Researcher: What chemical problem does this site on a bacterial antibiotic biosynthesis monooxygenase pose?

Modeller: It mixes greasy side chains with charged ones, so a binder must cover the former without stranding the latter away from water. Every structure and outcome here is a model's prediction, untested by experiment.

Researcher: The target sequence is: MTGFDTTGRCREFTERLIGRPNPAATGARGRIKKGTNPMICRIWRGWTTPQNAAAYEEIVRGEVIPEIEARHIPGFRAIELMRRSLEDVVEFATIMWFVDIDAVKTFVGEDYETAHVPQRARNVLARFDERSAHYEILDRRDQFPTRA

The starting 76-residue minibinder is: SFRDLGFSEKDAYELGRFVAFLVRNGLFDKNLSDKELVKAYRRFVKENGIKPTRSEEALKKFVKAWKEFLKNSFYF

Predicted starting complex, target first:
């Protein structure tokens, strides 16, 4: 079983946490209050064959994310769907941003680390994280141009 | 989906907050009796300054749907 080259280097998302530059905010939005900033980052990864990547994207972008958004989960702040192509596999990562662990529990219940992957997604995934990782956000330093 | 279960966006905004209240108070994973659920809802609406317009039946339906959604939905 040597189809996926694990002898190389770690290809983790070392640089994905750098935020995008924002346009200059209008005055009322210049302050971020404590308690409204995301304090928990939930990360899950899944892998497809190159042939199944588009189908996975359609499921997640077209169905799963809209369904999550329609729940208006209190304390859920953002979701990012990310992809990178490797030699024989496409790796997807989903990063969800929550204000605290109670918001995560509202999303998925008390057993919040166990991922739930239904059959239609399993049909297109080659493998996936059985458990989602949760990170406490300790520091965020945006590299935007200085505001006036 | 929540829409397929008959819940509006207004329902999600209000009753999702009630579910979050149950979670914060350790009540979501409990098998609450009807009386206990109504008591929790009265506390929720009082603490949040909300007019209590939801029937016991609506609360039960919504909490049940939220729990079923957790069992059957893709969540990363």
């Amino acid at each position: 079983m040597t189809g996926f080259d694990t002898t190389g280097r770690c290809r983790e998302f070392t640089e994905r946490l750098i935020g995008r530059p924002n346009p200059a905010a209008t005055g009322a939005r210049g302050r971020i209050k404590k308690g409204t900033n995301p304090m928990i980052c939930r990360i899950w990864r899944g892998w497809t064959t190159p042939q199944n990547a588009a189908a996975y994207e359609e499921i997640v972008r077209g169905e799963v994310i809209p369904e999550i958004e329609a729940r208006h989960i209190p304390g859920f702040r953002a979701i990012e769907l990310m992809r990178r192509s490797l030699e024989d596999v496409v790796e997807f990562a989903t990063i969800m941003w929550f204000v605290d662990i109670d918001a995560v529990k509202t999303f998925v219940g008390e057993d919040y680390e166990t991922a739930h992957v239904p059959q239609r997604a399993r049909n297109v995934l080659a493998r996936f994280d059985e458990r989602s990782a949760h990170y406490e956000i300790l520091d965020r330093r945006d590299q935007f141009p200085t505001r006036a | 989906s929540f829409r397929d279960l008959g819940f509006s966006e207004k329902d999600a905004y209000e009753l999702g907050r009630f579910v979050a209240f149950l979670v914060r108070n350790g009540l979501f994973d409990k098998n609450l009796s009807d009386k206990e659920l109504v008591k929790a809802y009265r506390r929720f609406v009082k603490e949040n300054g909300i007019k209590p317009t939801r029937s016991e039946e609506a609360l039960k339906k919504f909490v049940k749907a939220w729990k079923e959604f957790l069992k059957n939905s893709f969540y990363f």

Its first and third helices and its tail meet the target. What does V23A do in the opening round?

Modeller: Predicted affinity falls. Val23, in the first helix, rests against the target's Asp102, Lys105 and Thr106. Alanine probably covers too little of that patch, and the variant has no reliable placement.

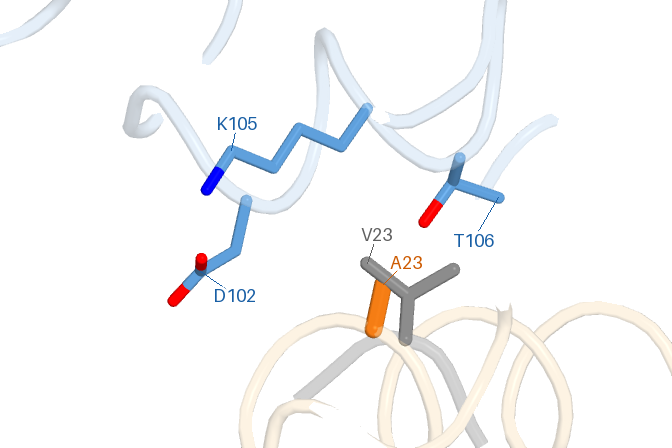
V23A beside target Asp102, Lys105 and Thr106, with the old side chain gray, the new one orange and target residues blue. The close-ups each come from a single predicted structure, whose polar contacts are dashed; the text counts only contacts that most of the models share.

Researcher: And Y13E+S73I?

Modeller: The pair is inferior by the score. Tyr13, in the first helix, lies against target His72, while the backbone of tail residue Ser73 hydrogen-bonds to target His116. The new pose is uncertain, and either change could be responsible.

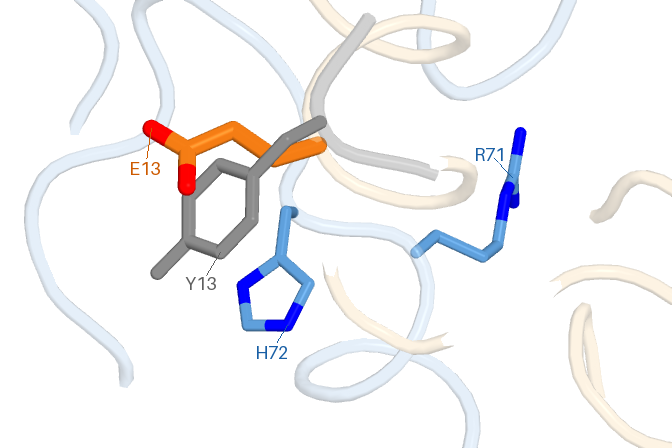
Y13E laid onto the earlier pose, near target Arg71 and His72.

Researcher: What about W66Y?

Modeller: Predicted affinity falls sharply. Trp66, in the third helix, touches target Arg71, Ile73 and Thr106 and hydrogen-bonds to the Thr106 backbone. No dependable pose emerges with tyrosine, whose smaller ring may be unable to do both jobs.

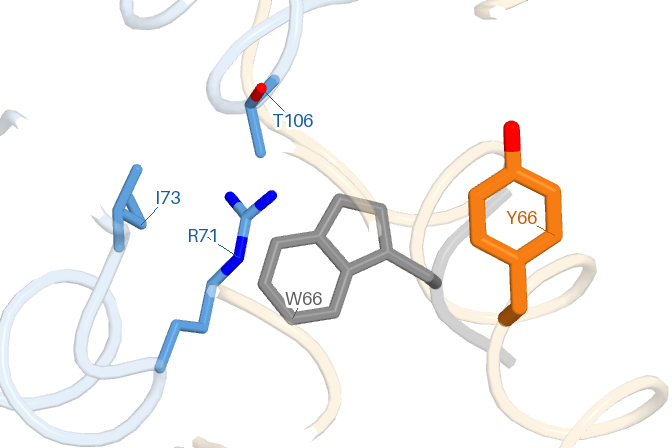
W66Y laid onto the earlier pose, with target Arg71, Ile73 and Thr106.

Researcher: How does F74L fare?

Modeller: It is level by the score, so we keep the starting design. In the tail, Phe74 contacts target Trp44, Tyr56, Val64, Val117, Pro118 and Ala121. Leucine reaches only His116, Val117 and Pro118, while binder Arg24 gains a salt bridge to target Asp100, which may compensate.

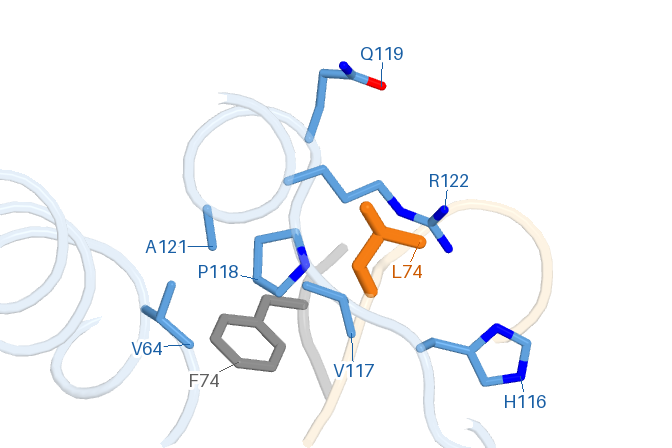
F74L among target residues including Val64, His116, Val117 and Pro118.

Researcher: What happens with G16A?

Modeller: Predicted affinity falls a long way. Gly16, in the first helix, only grazes target Pro74. There may be no room for even a methyl group, though without a trustworthy pose that remains an inference.

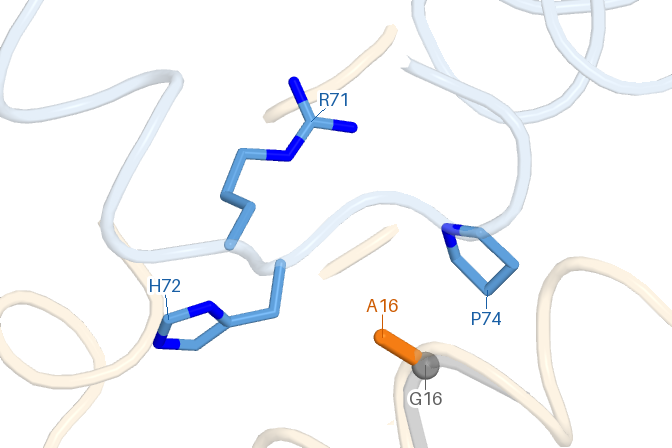
G16A laid onto the earlier pose, near target Arg71, His72 and Pro74.

Researcher: And Y13S?

Modeller: It is inferior by the score, and its placement is unclear. This isolates position 13: replacing the tyrosine is enough to hurt, plausibly because serine cannot cover target His72 as a ring does.

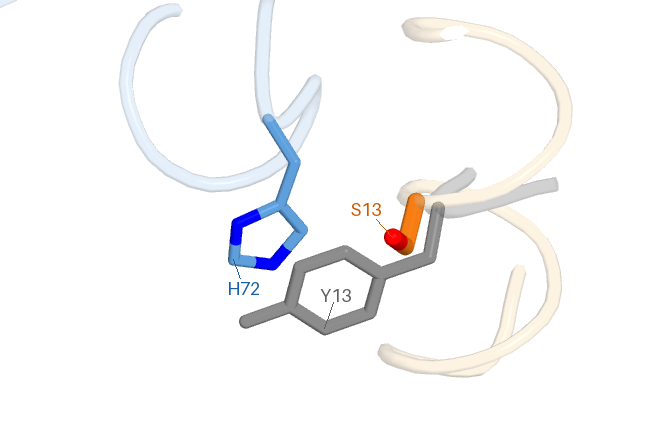
Y13S laid onto the earlier pose, beside target His72.

Researcher: What does R43E do?

Modeller: Predicted affinity rises, making this the working design. Neither side chain at this second-helix position steadily touches the target. Elsewhere, binder Ser1 and Asp29 lose contact with target Glu67 and Glu110 respectively, and binder Lys71 loses its backbone hydrogen bond to target His116. Separating like charges might help, but the contacts don't really explain the gain.

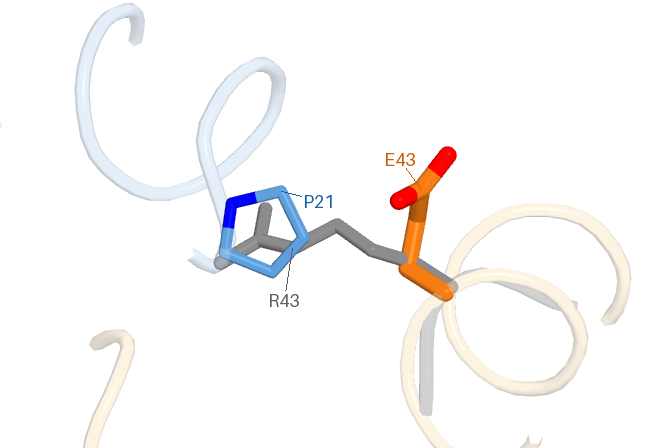
R43E with target Pro21, the old binder laid onto the new pose.

Researcher: What about W66Q?

Modeller: By the score it is far inferior, with no convincing pose. Glutamine can donate a hydrogen bond but lacks tryptophan's broad face. Taken with the tyrosine result, this suggests the target's Arg71, Ile73 and Thr106 suit the whole indole.

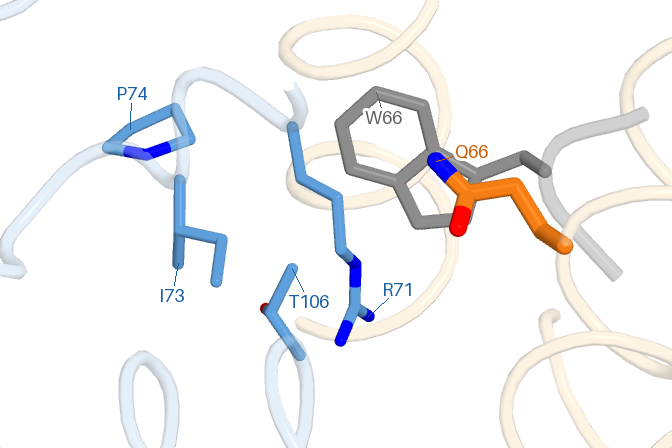
W66Q with target Arg71, Ile73, Pro74 and Thr106.

Researcher: How does F69W compare?

Modeller: Predicted affinity holds about steady, and the change is not kept. Phe69, in the third helix, leans on target Arg71. In a shifted pose, tryptophan retains that, reaches target Phe107 and hydrogen-bonds to Glu67, yet the extra contacts bring no clear benefit.

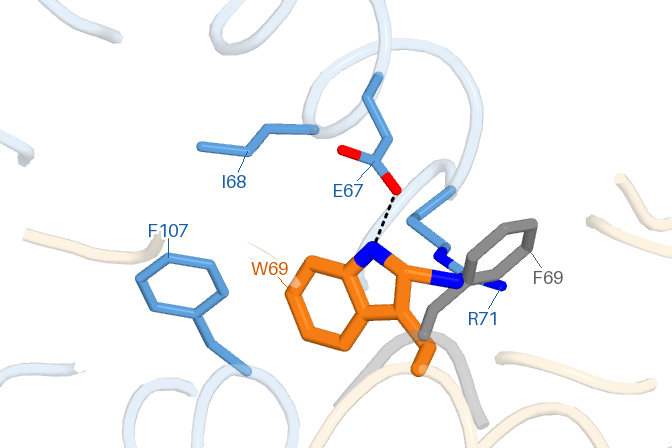
F69W near target Glu67, Ile68, Arg71 and Phe107.

Researcher: And F2Y?

Modeller: Predicted affinity falls steeply. In the working design, Phe2 in the opening loop only brushes target Ala70 and Arg71. Tyrosine merely adds a hydroxyl, yet the complex cannot be placed reliably. Such light contacts don't account for that.

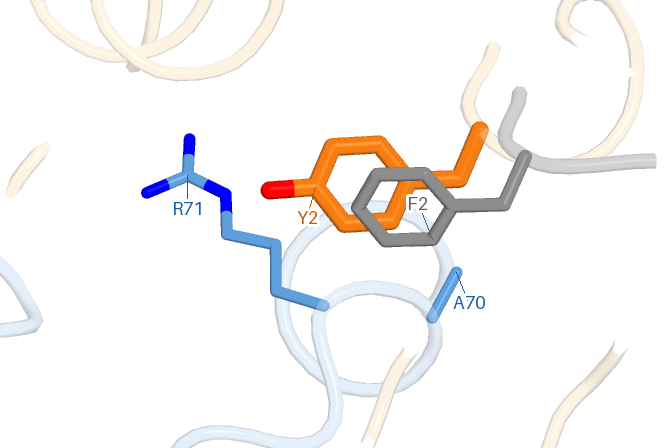
F2Y beside target Ala70 and Arg71.

Researcher: What comes of S73G?

Modeller: It is superior by the score and joins R43E in the working design. Glycine keeps the backbone hydrogen bond to target His116, and its flexibility may let the tail settle. The pose shifts: binder Ser1 and Phe2 gain hydrogen bonds to target Glu67, Phe2 settles against Ala70, and binder Glu9 loses its hydrogen bond to target His72.

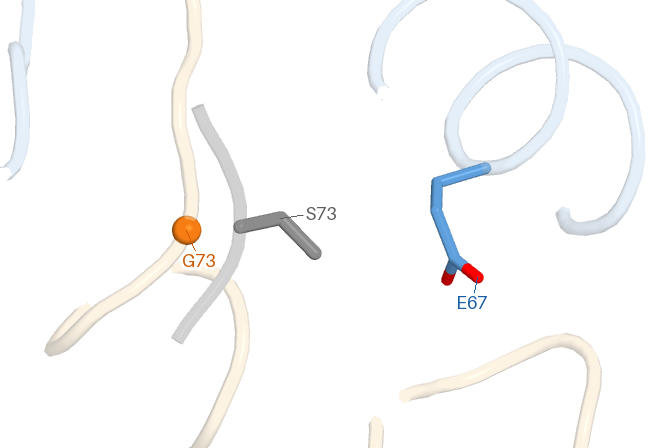
S73G shown with target Glu67.

Researcher: What about F69W+L70I?

Modeller: Predicted affinity rises greatly, and both are carried forward. Phe69 by now touches target Ile68, Arg71 and Phe107; tryptophan keeps these and adds a hydrogen bond to Glu67, while binder Arg3 loses its backbone bond to that glutamate. Leu70 meets target Val108, and isoleucine also reaches Phe107. F69W alone was neutral, but before S73G, so the gain can't be assigned to either change.

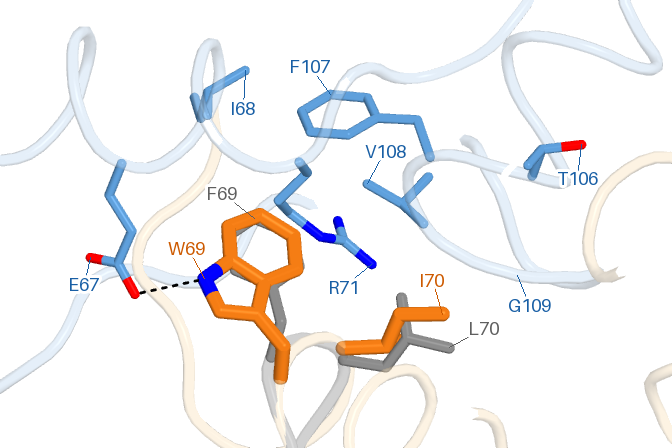
F69W+L70I against target residues including Glu67, Ile68, Arg71, Phe107 and Val108.

Researcher: And F74T?

Modeller: This one is inferior by the score. Threonine keeps target Val64 and Pro118 and hydrogen-bonds to Arg120, but gives up Val117 and Ala121. As the pose moves, binder Ile70 and Tyr75 find new contacts, but Tyr75 loses target Ala115 and its backbone pairing with His116. A small polar group seems a poor match for this greasy patch.

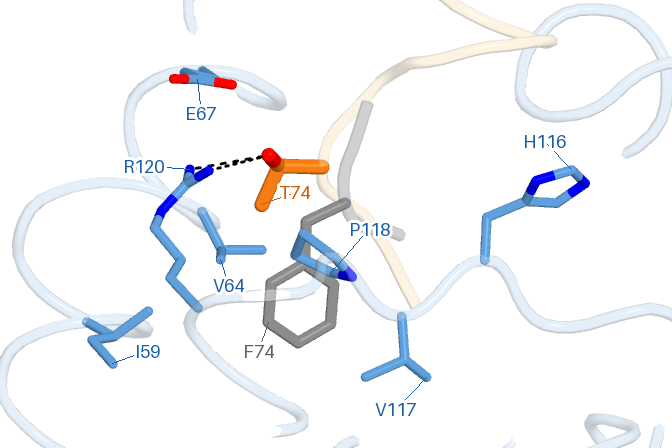
F74T near target residues including Val64, Val117, Pro118 and Arg120.

Researcher: How about A12E+K30G?

Modeller: Predicted affinity falls. In the first helix, Ala12 skims target His72, and glutamate only skims that and Ala70. Loop position 30 makes no lasting contact either way. The contacts explain little, and the two changes can't be separated.

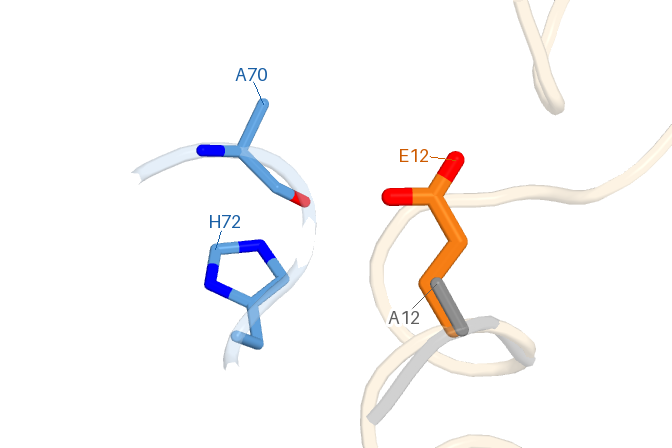
A12E beside target Ala70 and His72.

Researcher: What does V19L+F74H give?

Modeller: A design far inferior by the score. Leucine loses Val19's faint touch on target Thr106 from the first helix, and histidine retains only Pro118 of Phe74's partners. The pose shifts, costing binder Gly73 its bond to target His116 and Tyr75 its contact with Ala115, though Tyr75 gains a hydrogen bond to His116. Polarity at 74 is again a suspect, but V19L may contribute.

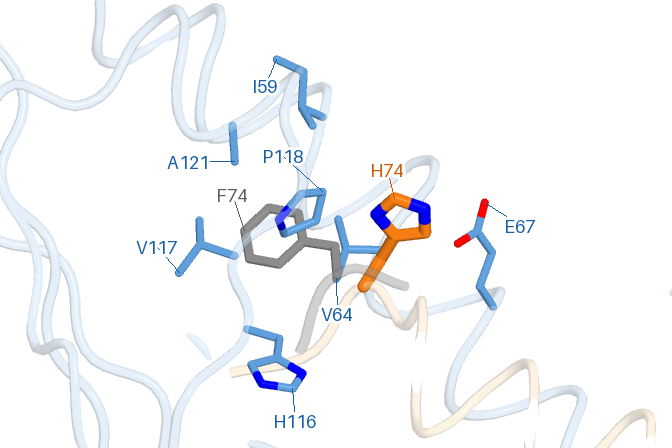
F74H near target residues including Val64, His116, Val117, Pro118 and Ala121.

Researcher: And Y75F?

Modeller: Without the hydroxyl, predicted affinity falls. The ring still meets target Phe107, Val108 and His116, and the backbone pairing survives, but Ala115 is lost. Binder Ile70 and Phe74 pick up target Gly109 and Trp44 respectively. Tyrosine's extra reach may matter more than those gains.

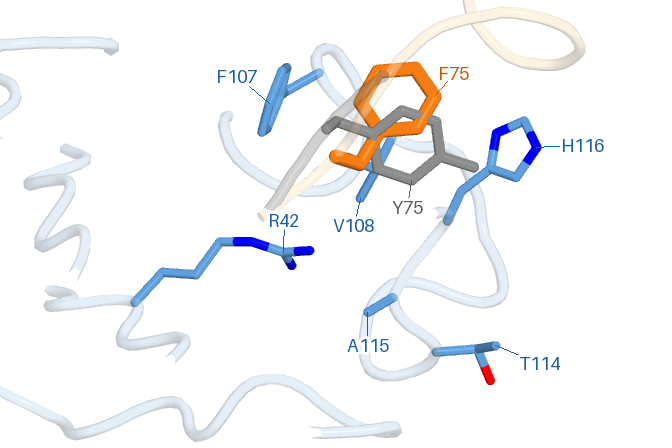
Y75F among target residues including Phe107, Val108, Ala115 and His116.

Researcher: What about K30R?

Modeller: Predicted affinity is essentially unchanged, so lysine stays. Both are positive and neither holds a contact with the target, although binder Arg3 regains its backbone hydrogen bond to target Glu67.

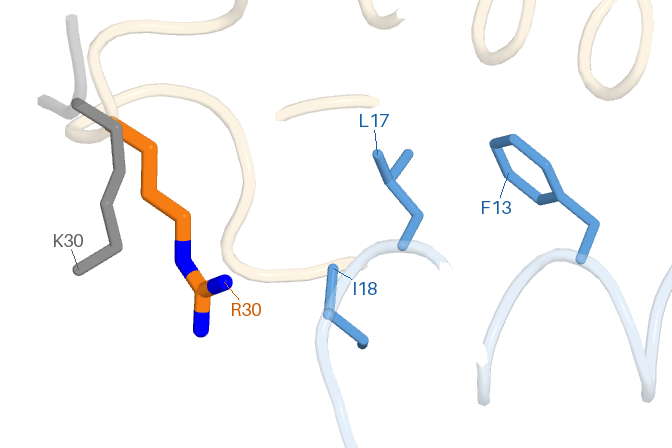
K30R shown with target Phe13, Leu17 and Ile18.

Researcher: Which design comes out best overall?

Modeller: The one carrying R43E+F69W+L70I+S73G, far superior to the start by the score and with a confidently predicted interface: SFRDLGFSEKDAYELGRFVAFLVRNGLFDKNLSDKELVKAYREFVKENGIKPTRSEEALKKFVKAWKEWIKNGFYF

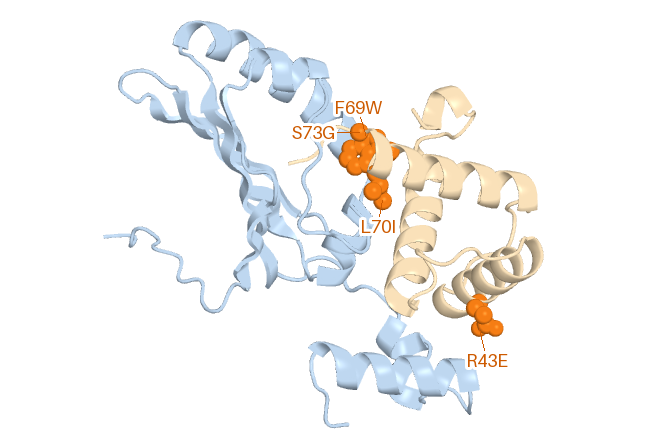
The final complex, target pale blue and binder pale orange, with side chains that differ from the start as orange spheres.

Researcher: So what does this target want from a binder?

Modeller: The predictions favor an aromatic-rich third helix and tail. That means tryptophan at 66 against target Arg71, Ile73 and Thr106, with Trp69 and Ile70 together covering target Ile68, Phe107 and Val108. In the tail they favor glycine at 73, a sizeable nonpolar residue at 74 and tyrosine at 75, with backbone hydrogen bonds to target His116. Binder Phe76, never varied, sits among target Trp44, Val60, Val64 and Ile68, its backbone bonding to Arg42 and Ser132.

Elsewhere on the binder they favor keeping Phe2, Tyr13, Gly16 and Val23, and prefer glutamate at 43 for unclear reasons. They argue against shrinking 13, 23 or 66, enlarging 16, putting a polar residue at 74, adding a hydroxyl at 2 or removing the one at 75.